# Shaping a nanobody against a transcriptional regulator

Our target is a transcriptional regulator: MDVFEAVAEPSRRILLDALAGGEWTAGDLVATLPGLTQPTVSRHLRVLRDVGLVDVRPDAQRRIYALRAHGLAEIDQWIDPYRHFWNDHLDALERHLARTQTRHDIKDAE

Our starting nanobody, numbered sequentially along its chain: QVQLQQSGGGLVQAGGSLRLSCAASGRTSNIILMGWFRQAPGKEREFVGGIYWISNITTYADSVRGRFTISRDDAKATVYLQMNSLKPEDTAVYYCATISRGPGTRIHSPIEIWGQGTQVTVSS

Structure prediction before any mutation:
């Protein structure tokens, strides 16, 4: 199973989304995320670890799961040409909108 | 921080329908799941249904599956709960809630934000 197959499953994408915000135990994932059971979460975390998207470390008597973001590099490289296609279309729209800019902007922060 | 605005609710006869809505504002980019929980008098709060934001997957408690439907407004962080074929046992206070990504700490403590709740009463 490669990284593309790993992310095709919606439940694995839910877990990756949660892990993007911090570290979790499997028990906390099950207790927090409705519709996910302990056996399902354990199976999906194993798949995600095996393809290099998730790391696990011990902490006392429990295992702590974390996103291994470098594992997404293959997907990022694959999608990159399509981003350039979409960005070319967006750049044309942005150039049009810039020609209609009404006044100077004083930006405090984005 | 997320703020939740609930609307809908009320009194309806068994077999009837109600629609609840919940709009999130503020820092909505961190939402993992948005949905509803309910609490009847003397009972523990239970999950009703919700939608996982990035995957767009809906999930429901078994007691409401097939009768309740979650939908979202793609333009806003707003979800709707369509409740059909209502039963007296659906009588409860319904809370909109979000489960959000944490601040990136070593061990995640999920942030749960709750609406104020709305009464749904189903008469027999």
């Amino acid at each position: 199973m490669d990284v593309f197959e790993a992310v095709a499953e919606p439940s694995r994408r839910i877990l990756l989304d949660a892990l993007a915000g911090g570290e979790w135990t499997a028990g906390d994932l099950v207790a927090t995320l409705p519709g996910l059971t302990q056996p399902t979460v354990s199976r999906h975390l194993r798949v995600l670890r095996d393809v290099g998207l998730v790391d696990v470390r011990p902490d006392a008597q429990r295992r702590i799961y974390a996103l291994r973001a470098h594992g997404l590099a293959e997907i990022d490289q694959w999608i990159d040409p399509y981003r350039h296609f979409w960005n070319d279309h967006l750049d044309a729209l942005e150039r049009h909108l810039a020609r209609t800019q009404t006044r100077h902007d004083i930006k405090d922060a984005e | 921080q997320v703020q939740l605005q609930q609307s809908g609710g009320g009194l309806v006869q068994a077999g009837g329908s109600l629609r609840l809505s919940c709009a999130a504002s503020g820092r909505t980019s961190n939402i993992i799941l948005m949905g509803w929980f309910r609490q009847a008098p003397g009972k523990e709060r239970e999950f009703v249904g919700g939608i996982y934001w990035i995957s767009n997957i809906t999930t429901y408690a078994d007691s409401v599956r097939g009768r309740f439907t979650i939908s979202r407004d793609d333009a806003k962080a707003t979800v709707y709960l369509q409740m059909n074929s209502l039963k007296p046992e659906d009588t409860a206070v319904y809370y909109c809630a979000t489960i959000s990504r944490g601040p990136g700490t070593r061990i995640h403590s999920p942030i749960e934000i709750w609406g104020q709740g709305t009464q749904v009463t189903v008469s027999s």

All structures and binding effects here are computed, and only experiments could confirm them.

## The contacts around target P34, W24 and D17

We begin with L33->P + P110->E in the binder, and predicted binding is sharply reduced. L33, in CDR1, normally rests on target P34, while P110, in CDR3, lies against target W24 and T32. The variant has no reliable pose. Proline may distort CDR1, or glutamate may put charge on a largely nonpolar patch. We keep the starting design.

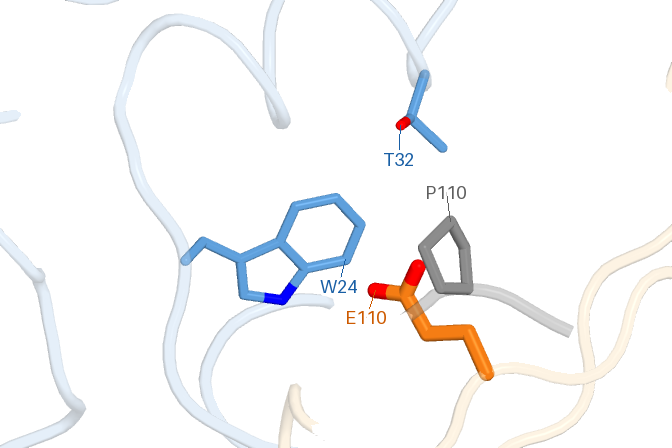
P110->E is overlaid on the earlier pose, with the old side chain gray, the new one orange, and target W24 and T32 blue. Throughout, dashed lines are the polar contacts of just the one model drawn; some don't hold up in repeat predictions, and the text doesn't count them.

Round two, I54->L + R101->L + G102->N + R106->K, ranks lower than the start. Leucine 101 still touches target G21 but cannot form arginine's salt bridge to target D17. That loss is a plausible cost, even though binder S55 gains hydrogen bonds to D17 and position 54 stays against it.

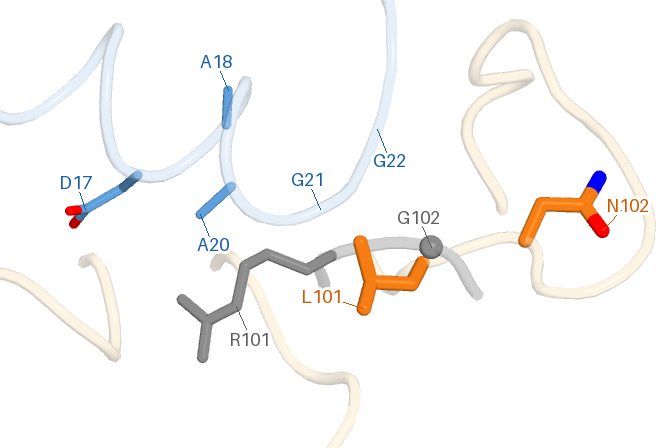
R101->L and G102->N appear with target D17, A18 and G21.

With L33->Y + I57->V, the design scores far below the start and cannot be placed with confidence. Tyrosine may be awkward against target P34, and the shorter valine in CDR2 may lose isoleucine's reach to target P10.

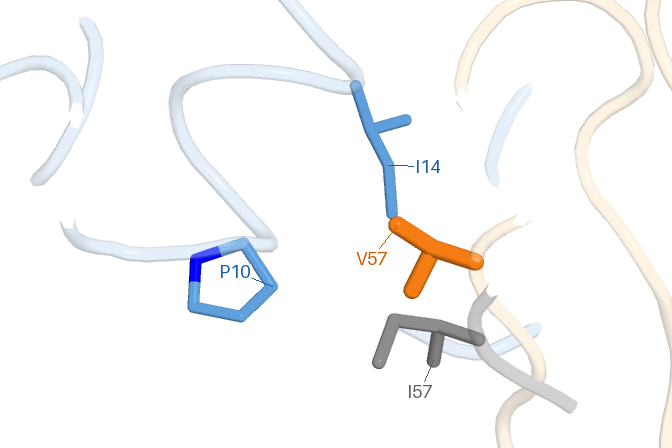
I57->V is shown beside target P10 and I14.

Next comes Y52->S + R106->H, which is predicted to bind more weakly. Binder Y52, in CDR2, does two jobs: it covers target I14 and L33, and it hydrogen-bonds to the backbone of target P34. Serine trades both for a hydrogen bond to target D17, apparently a poor exchange, although histidine 106 sheds the like-charge encounter with target R57.

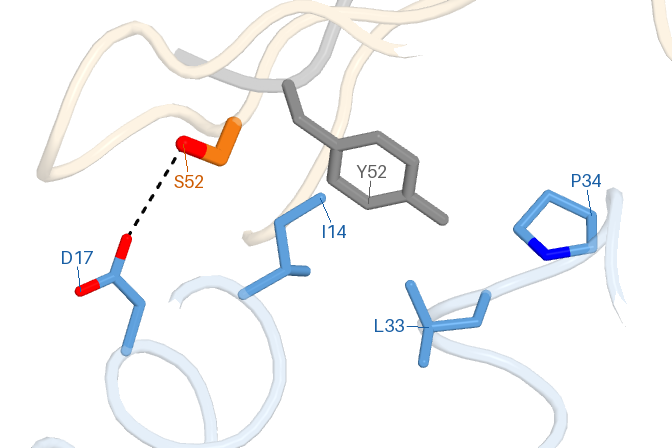
Y52->S sits among target I14, D17, L33 and P34.

Y52->E + P110->T ranks much lower, with no dependable pose. Both mutations put more polar groups where the binder met hydrophobic side chains, target I14 and L33 at one site and target W24 at the other. Either could be responsible.

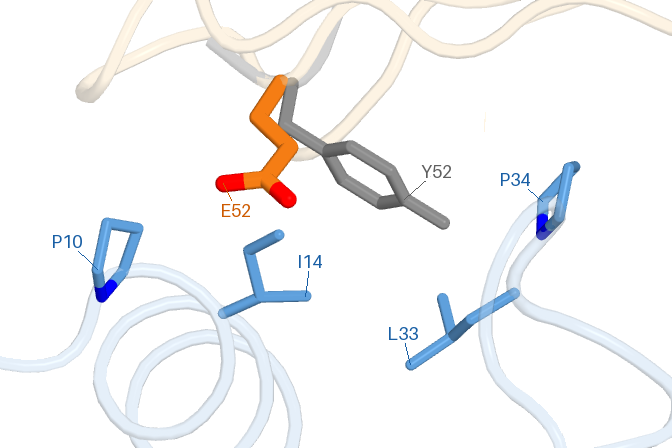
Y52->E is laid onto the earlier pose near target I14, L33 and P34.

In round six, L33->F + P103->T + G104->A + P110->F, predicted binding is reduced. Yet binder F33 still meets target P34, and F110 keeps target W24 and T32 while adding A18. Positions 103 and 104 lose only glancing contacts, so the contacts do not readily explain this result.

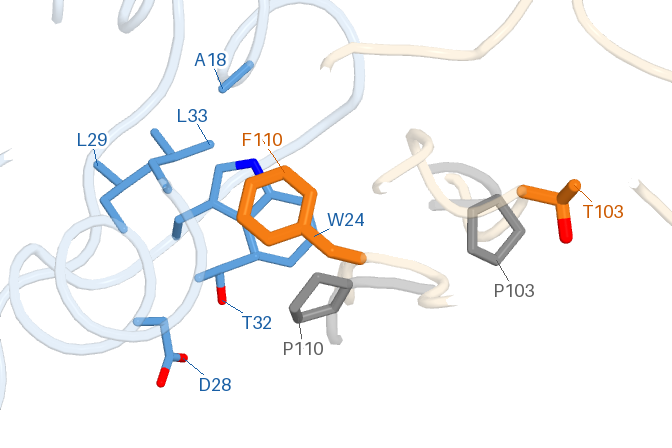
P110->F and P103->T appear with target A18, W24 and T32, the old binder overlaid on the new pose.

I32->W + L33->M + I99->L + R101->I scores far below the start, and no trustworthy pose emerges. Isoleucine 101 cannot pair with the charge of target D17, and tryptophan may crowd the spot where binder I32 met target A18. The other mutations reshape side chains that lay on target P34 and T32.

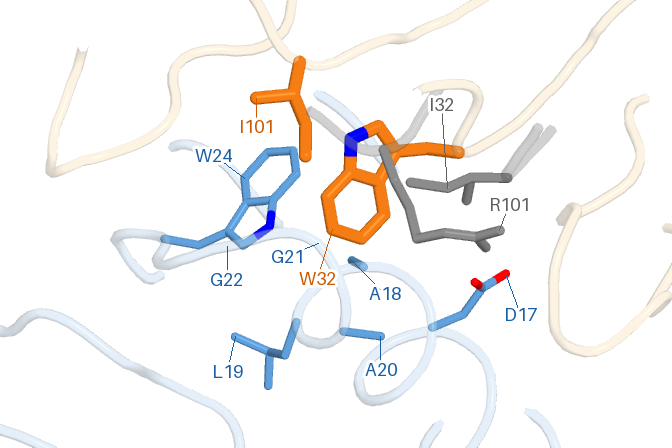
I32->W and R101->I are drawn with target D17, A18, G21 and W24.

The pair T59->W + P110->N is predicted to bind much more weakly, again without a settled pose. Binder T59 only grazes target P34 and G35, where tryptophan may not fit. Asparagine gives up the rigid, nonpolar proline ring that faced target W24.

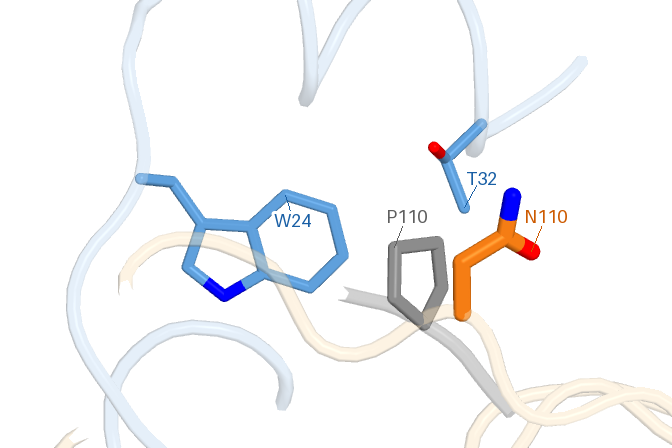
P110->N is shown with target W24 and T32.

Round nine brings Y52->Q + I54->L, and predicted binding is greatly reduced. The pose is uncertain, but leucine 54 kept its contact with target D17 in round two. Suspicion therefore falls more on removing the aromatic ring from target I14 and L33.

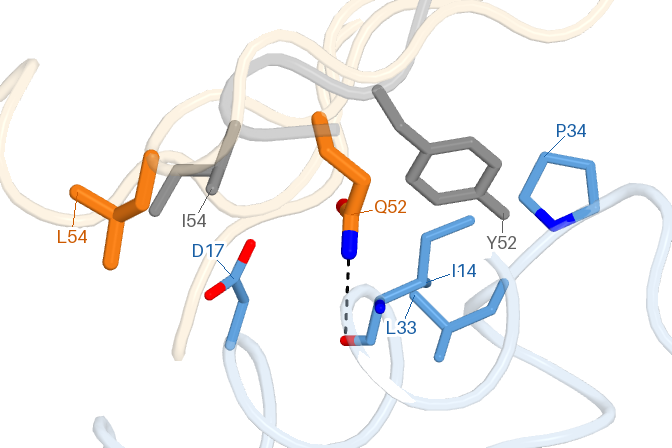
Y52->Q and I54->L appear near target I14, D17, L33 and P34.

## CDR3 along target G22 to W24

H108->Q + S109->T ranks higher than the start. Glutamine keeps position 108's backbone hydrogen bond with target E23 and its contact with W24, and now also lies against target G22 and E23. Threonine 109 brushes target W24 and D28, where serine had no lasting contact. The flexible glutamine may follow this loop more closely, though we cannot divide the credit. Both mutations carry forward in the best design so far.

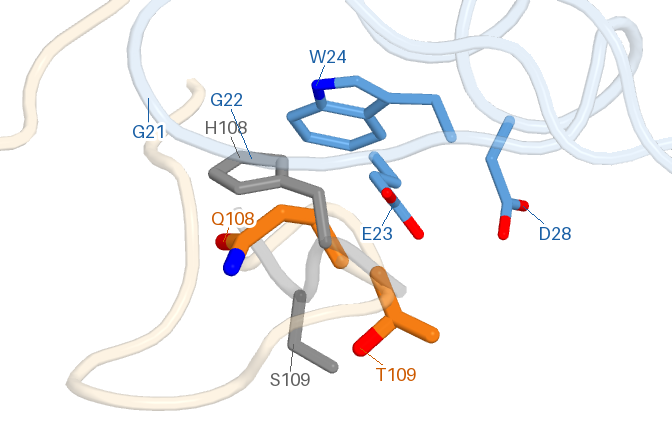
H108->Q and S109->T are shown with target G22, E23, W24 and D28.

## The target helices bearing I14 and A31

On that background, L33->G + S55->R ranks far lower and yields no convincing pose. Glycine removes the side chain that rested on target P34. Arginine might in principle pair with target D17, which binder S55 skims, but it also brings bulk and charge beside target I14.

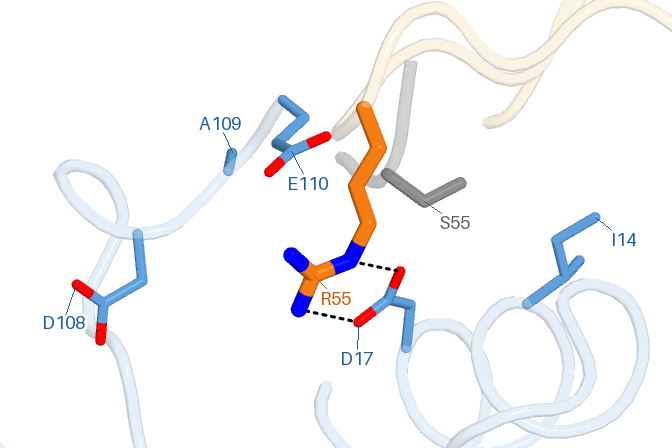
S55->R is drawn with target residues including I14 and D17.

With G102->S + E112->F, predicted binding is improved, and this becomes the best design so far. Binder position 102 has no stable target contact before or after. Phenylalanine 112 lightly touches target A31, whereas glutamate had no steady partner. A nonpolar edge on CDR3 may help, but so small a contact is a thin explanation.

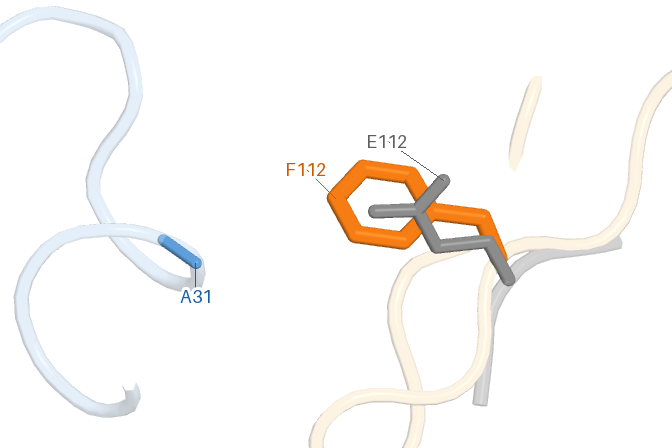
E112->F appears beside target A31.

Round thirteen, I32->V + I57->F + R101->W + P110->T, scores far below that design. By now binder I32 has settled on target W24 and T32, and valine loses both. Threonine 110 only skims target W24 and D28, where proline sat snugly. Phenylalanine 57 retains target P10 and I14, and tryptophan 101 meets target D17, A18 and W24, but these contacts seem not to compensate.

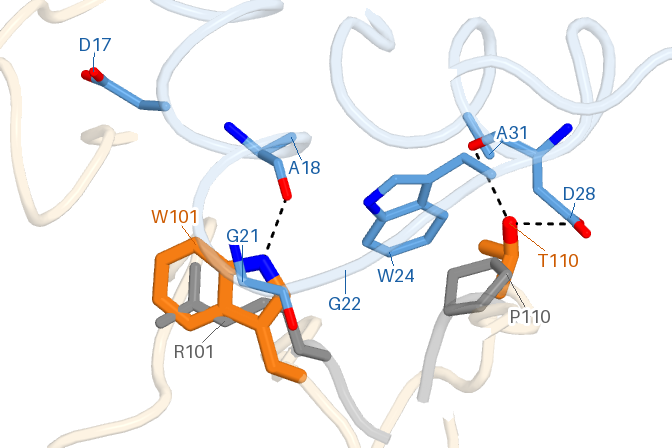
R101->W and P110->T are shown with target D17, A18, W24 and D28.

For Y52->R + T59->V, predicted binding is reduced. Arginine preserves the contact with target I14 and the hydrogen bond that tyrosine now makes to the backbone of target T32, but it loses target L33. Binder L33 and I57 also come away from target P34 and P10, respectively. A hydrogen bond alone seems not to replace tyrosine, although valine 59 may contribute to the drop.

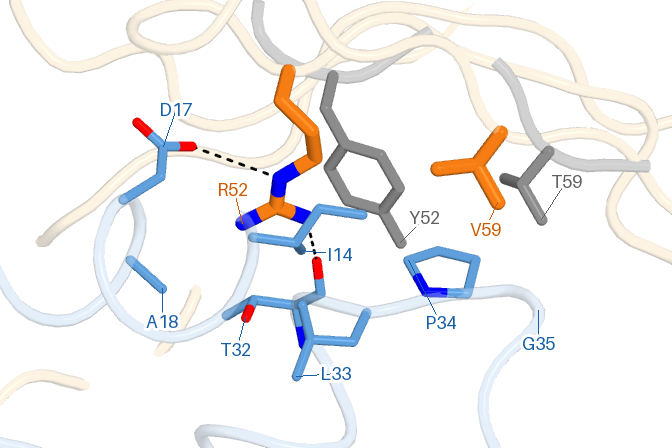
Y52->R and T59->V sit among target I14, T32, L33 and P34.

I57->G + I99->A is predicted to bind more weakly than the best design so far. Glycine gives up target P10 and I14, while alanine keeps target T32 but no longer reaches P34. Binder F112 gains contact with target A31 and T32, apparently too little to replace the lost hydrophobic surface.

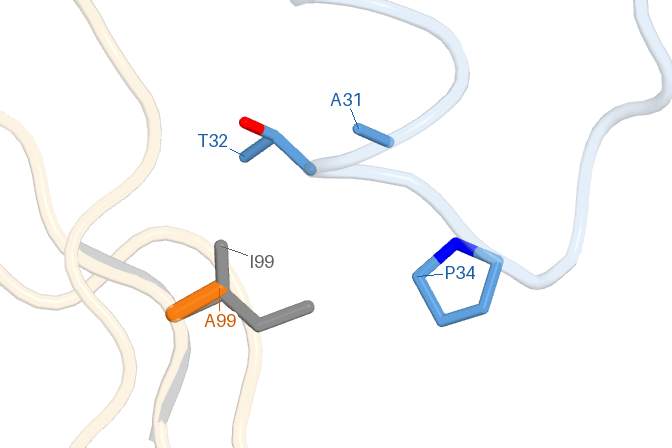
I99->A is drawn with target A31, T32 and P34.

Then we have N30->D + S55->I + T58->I + T109->H, which is predicted to bind more tightly. Isoleucine 55 nestles against target I14 and D17, which serine only grazed, and F112 settles on target A31. Positions 30 and 58 make no steady target contact, and 109 remains peripheral. That makes I55 the likeliest contributor, though it is not tested alone and some contacts disappear, including binder I54 with target D17 and binder Y52 with target L33. We keep all four mutations.

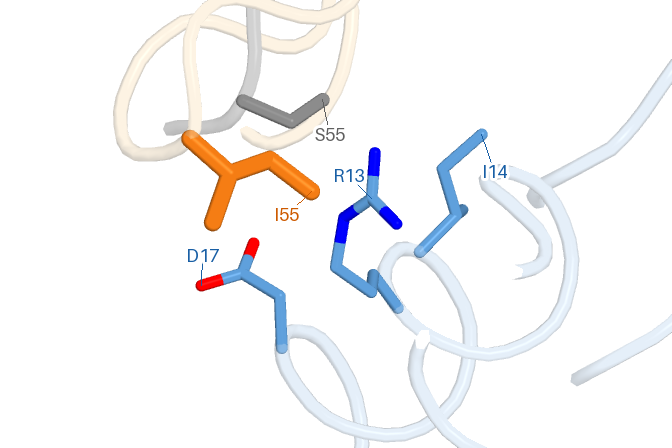
S55->I appears with target R13, I14 and D17.

I55->L + R101->L + P110->I + F112->Y ranks much lower than that design, with no reliable pose. Leucine 101 can supply neither arginine's salt bridge to target D17 nor its hydrogen bond to that residue's backbone. Replacing P110 may also disturb the fit against target W24, D28 and A31, and we cannot separate these effects from the milder swaps at 55 and 112.

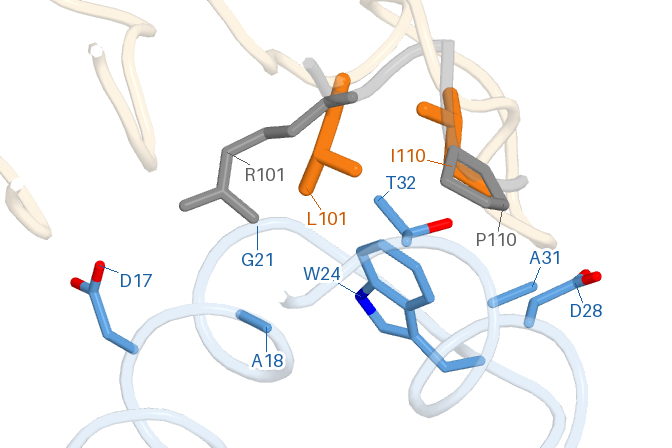
R101->L and P110->I are shown with target D17, G21, W24, D28 and A31.

## The whole interface

The best design overall comes from round sixteen and scores far above the start. It carries N30->D + S55->I + T58->I + G102->S + H108->Q + S109->H + E112->F.

Its sequence is: QVQLQQSGGGLVQAGGSLRLSCAASGRTSDIILMGWFRQAPGKEREFVGGIYWIINIITYADSVRGRFTISRDDAKATVYLQMNSLKPEDTAVYYCATISRSPGTRIQHPIFIWGQGTQVTVSS

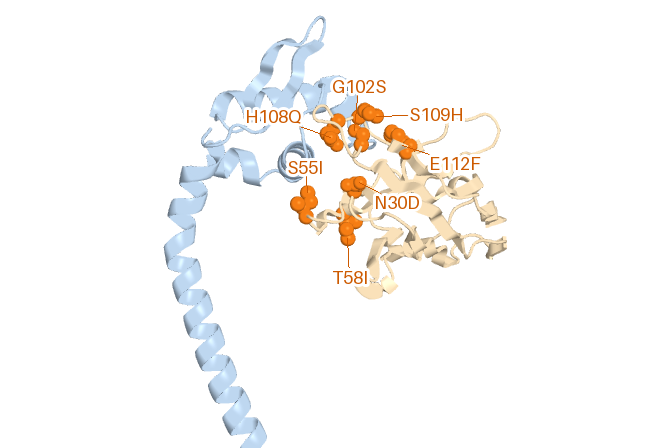
The final complex shows the target in pale blue and the binder in pale orange, with side chains that differ from the start as orange spheres.

So what does this target want? The predictions favor well-fitted hydrophobic side chains. Binder Y52, I55 and I57 gather around target I14, with tyrosine adding a hydrogen bond to the target backbone. Binder L33 and I99 join framework F37 and F47 around target P34. In CDR3, the favored arrangement has a positive R101 for target D17, Q108 running along target G22 to W24, a compact P110 against target W24, and a nonpolar F112 at target A31. Binder R106 forms a salt bridge with target E23, despite staying near target R57.

The predictions argue against shortening I57 and I99, making 101 hydrophobic, or trading Y52 for a nonaromatic polar residue. Every design that replaces binder L33 or P110 also ranks lower, even with another hydrophobic residue. Because the mutations always come in groups, these preferences are inferences, but they favor preserving those central contacts and adding fit at their edges.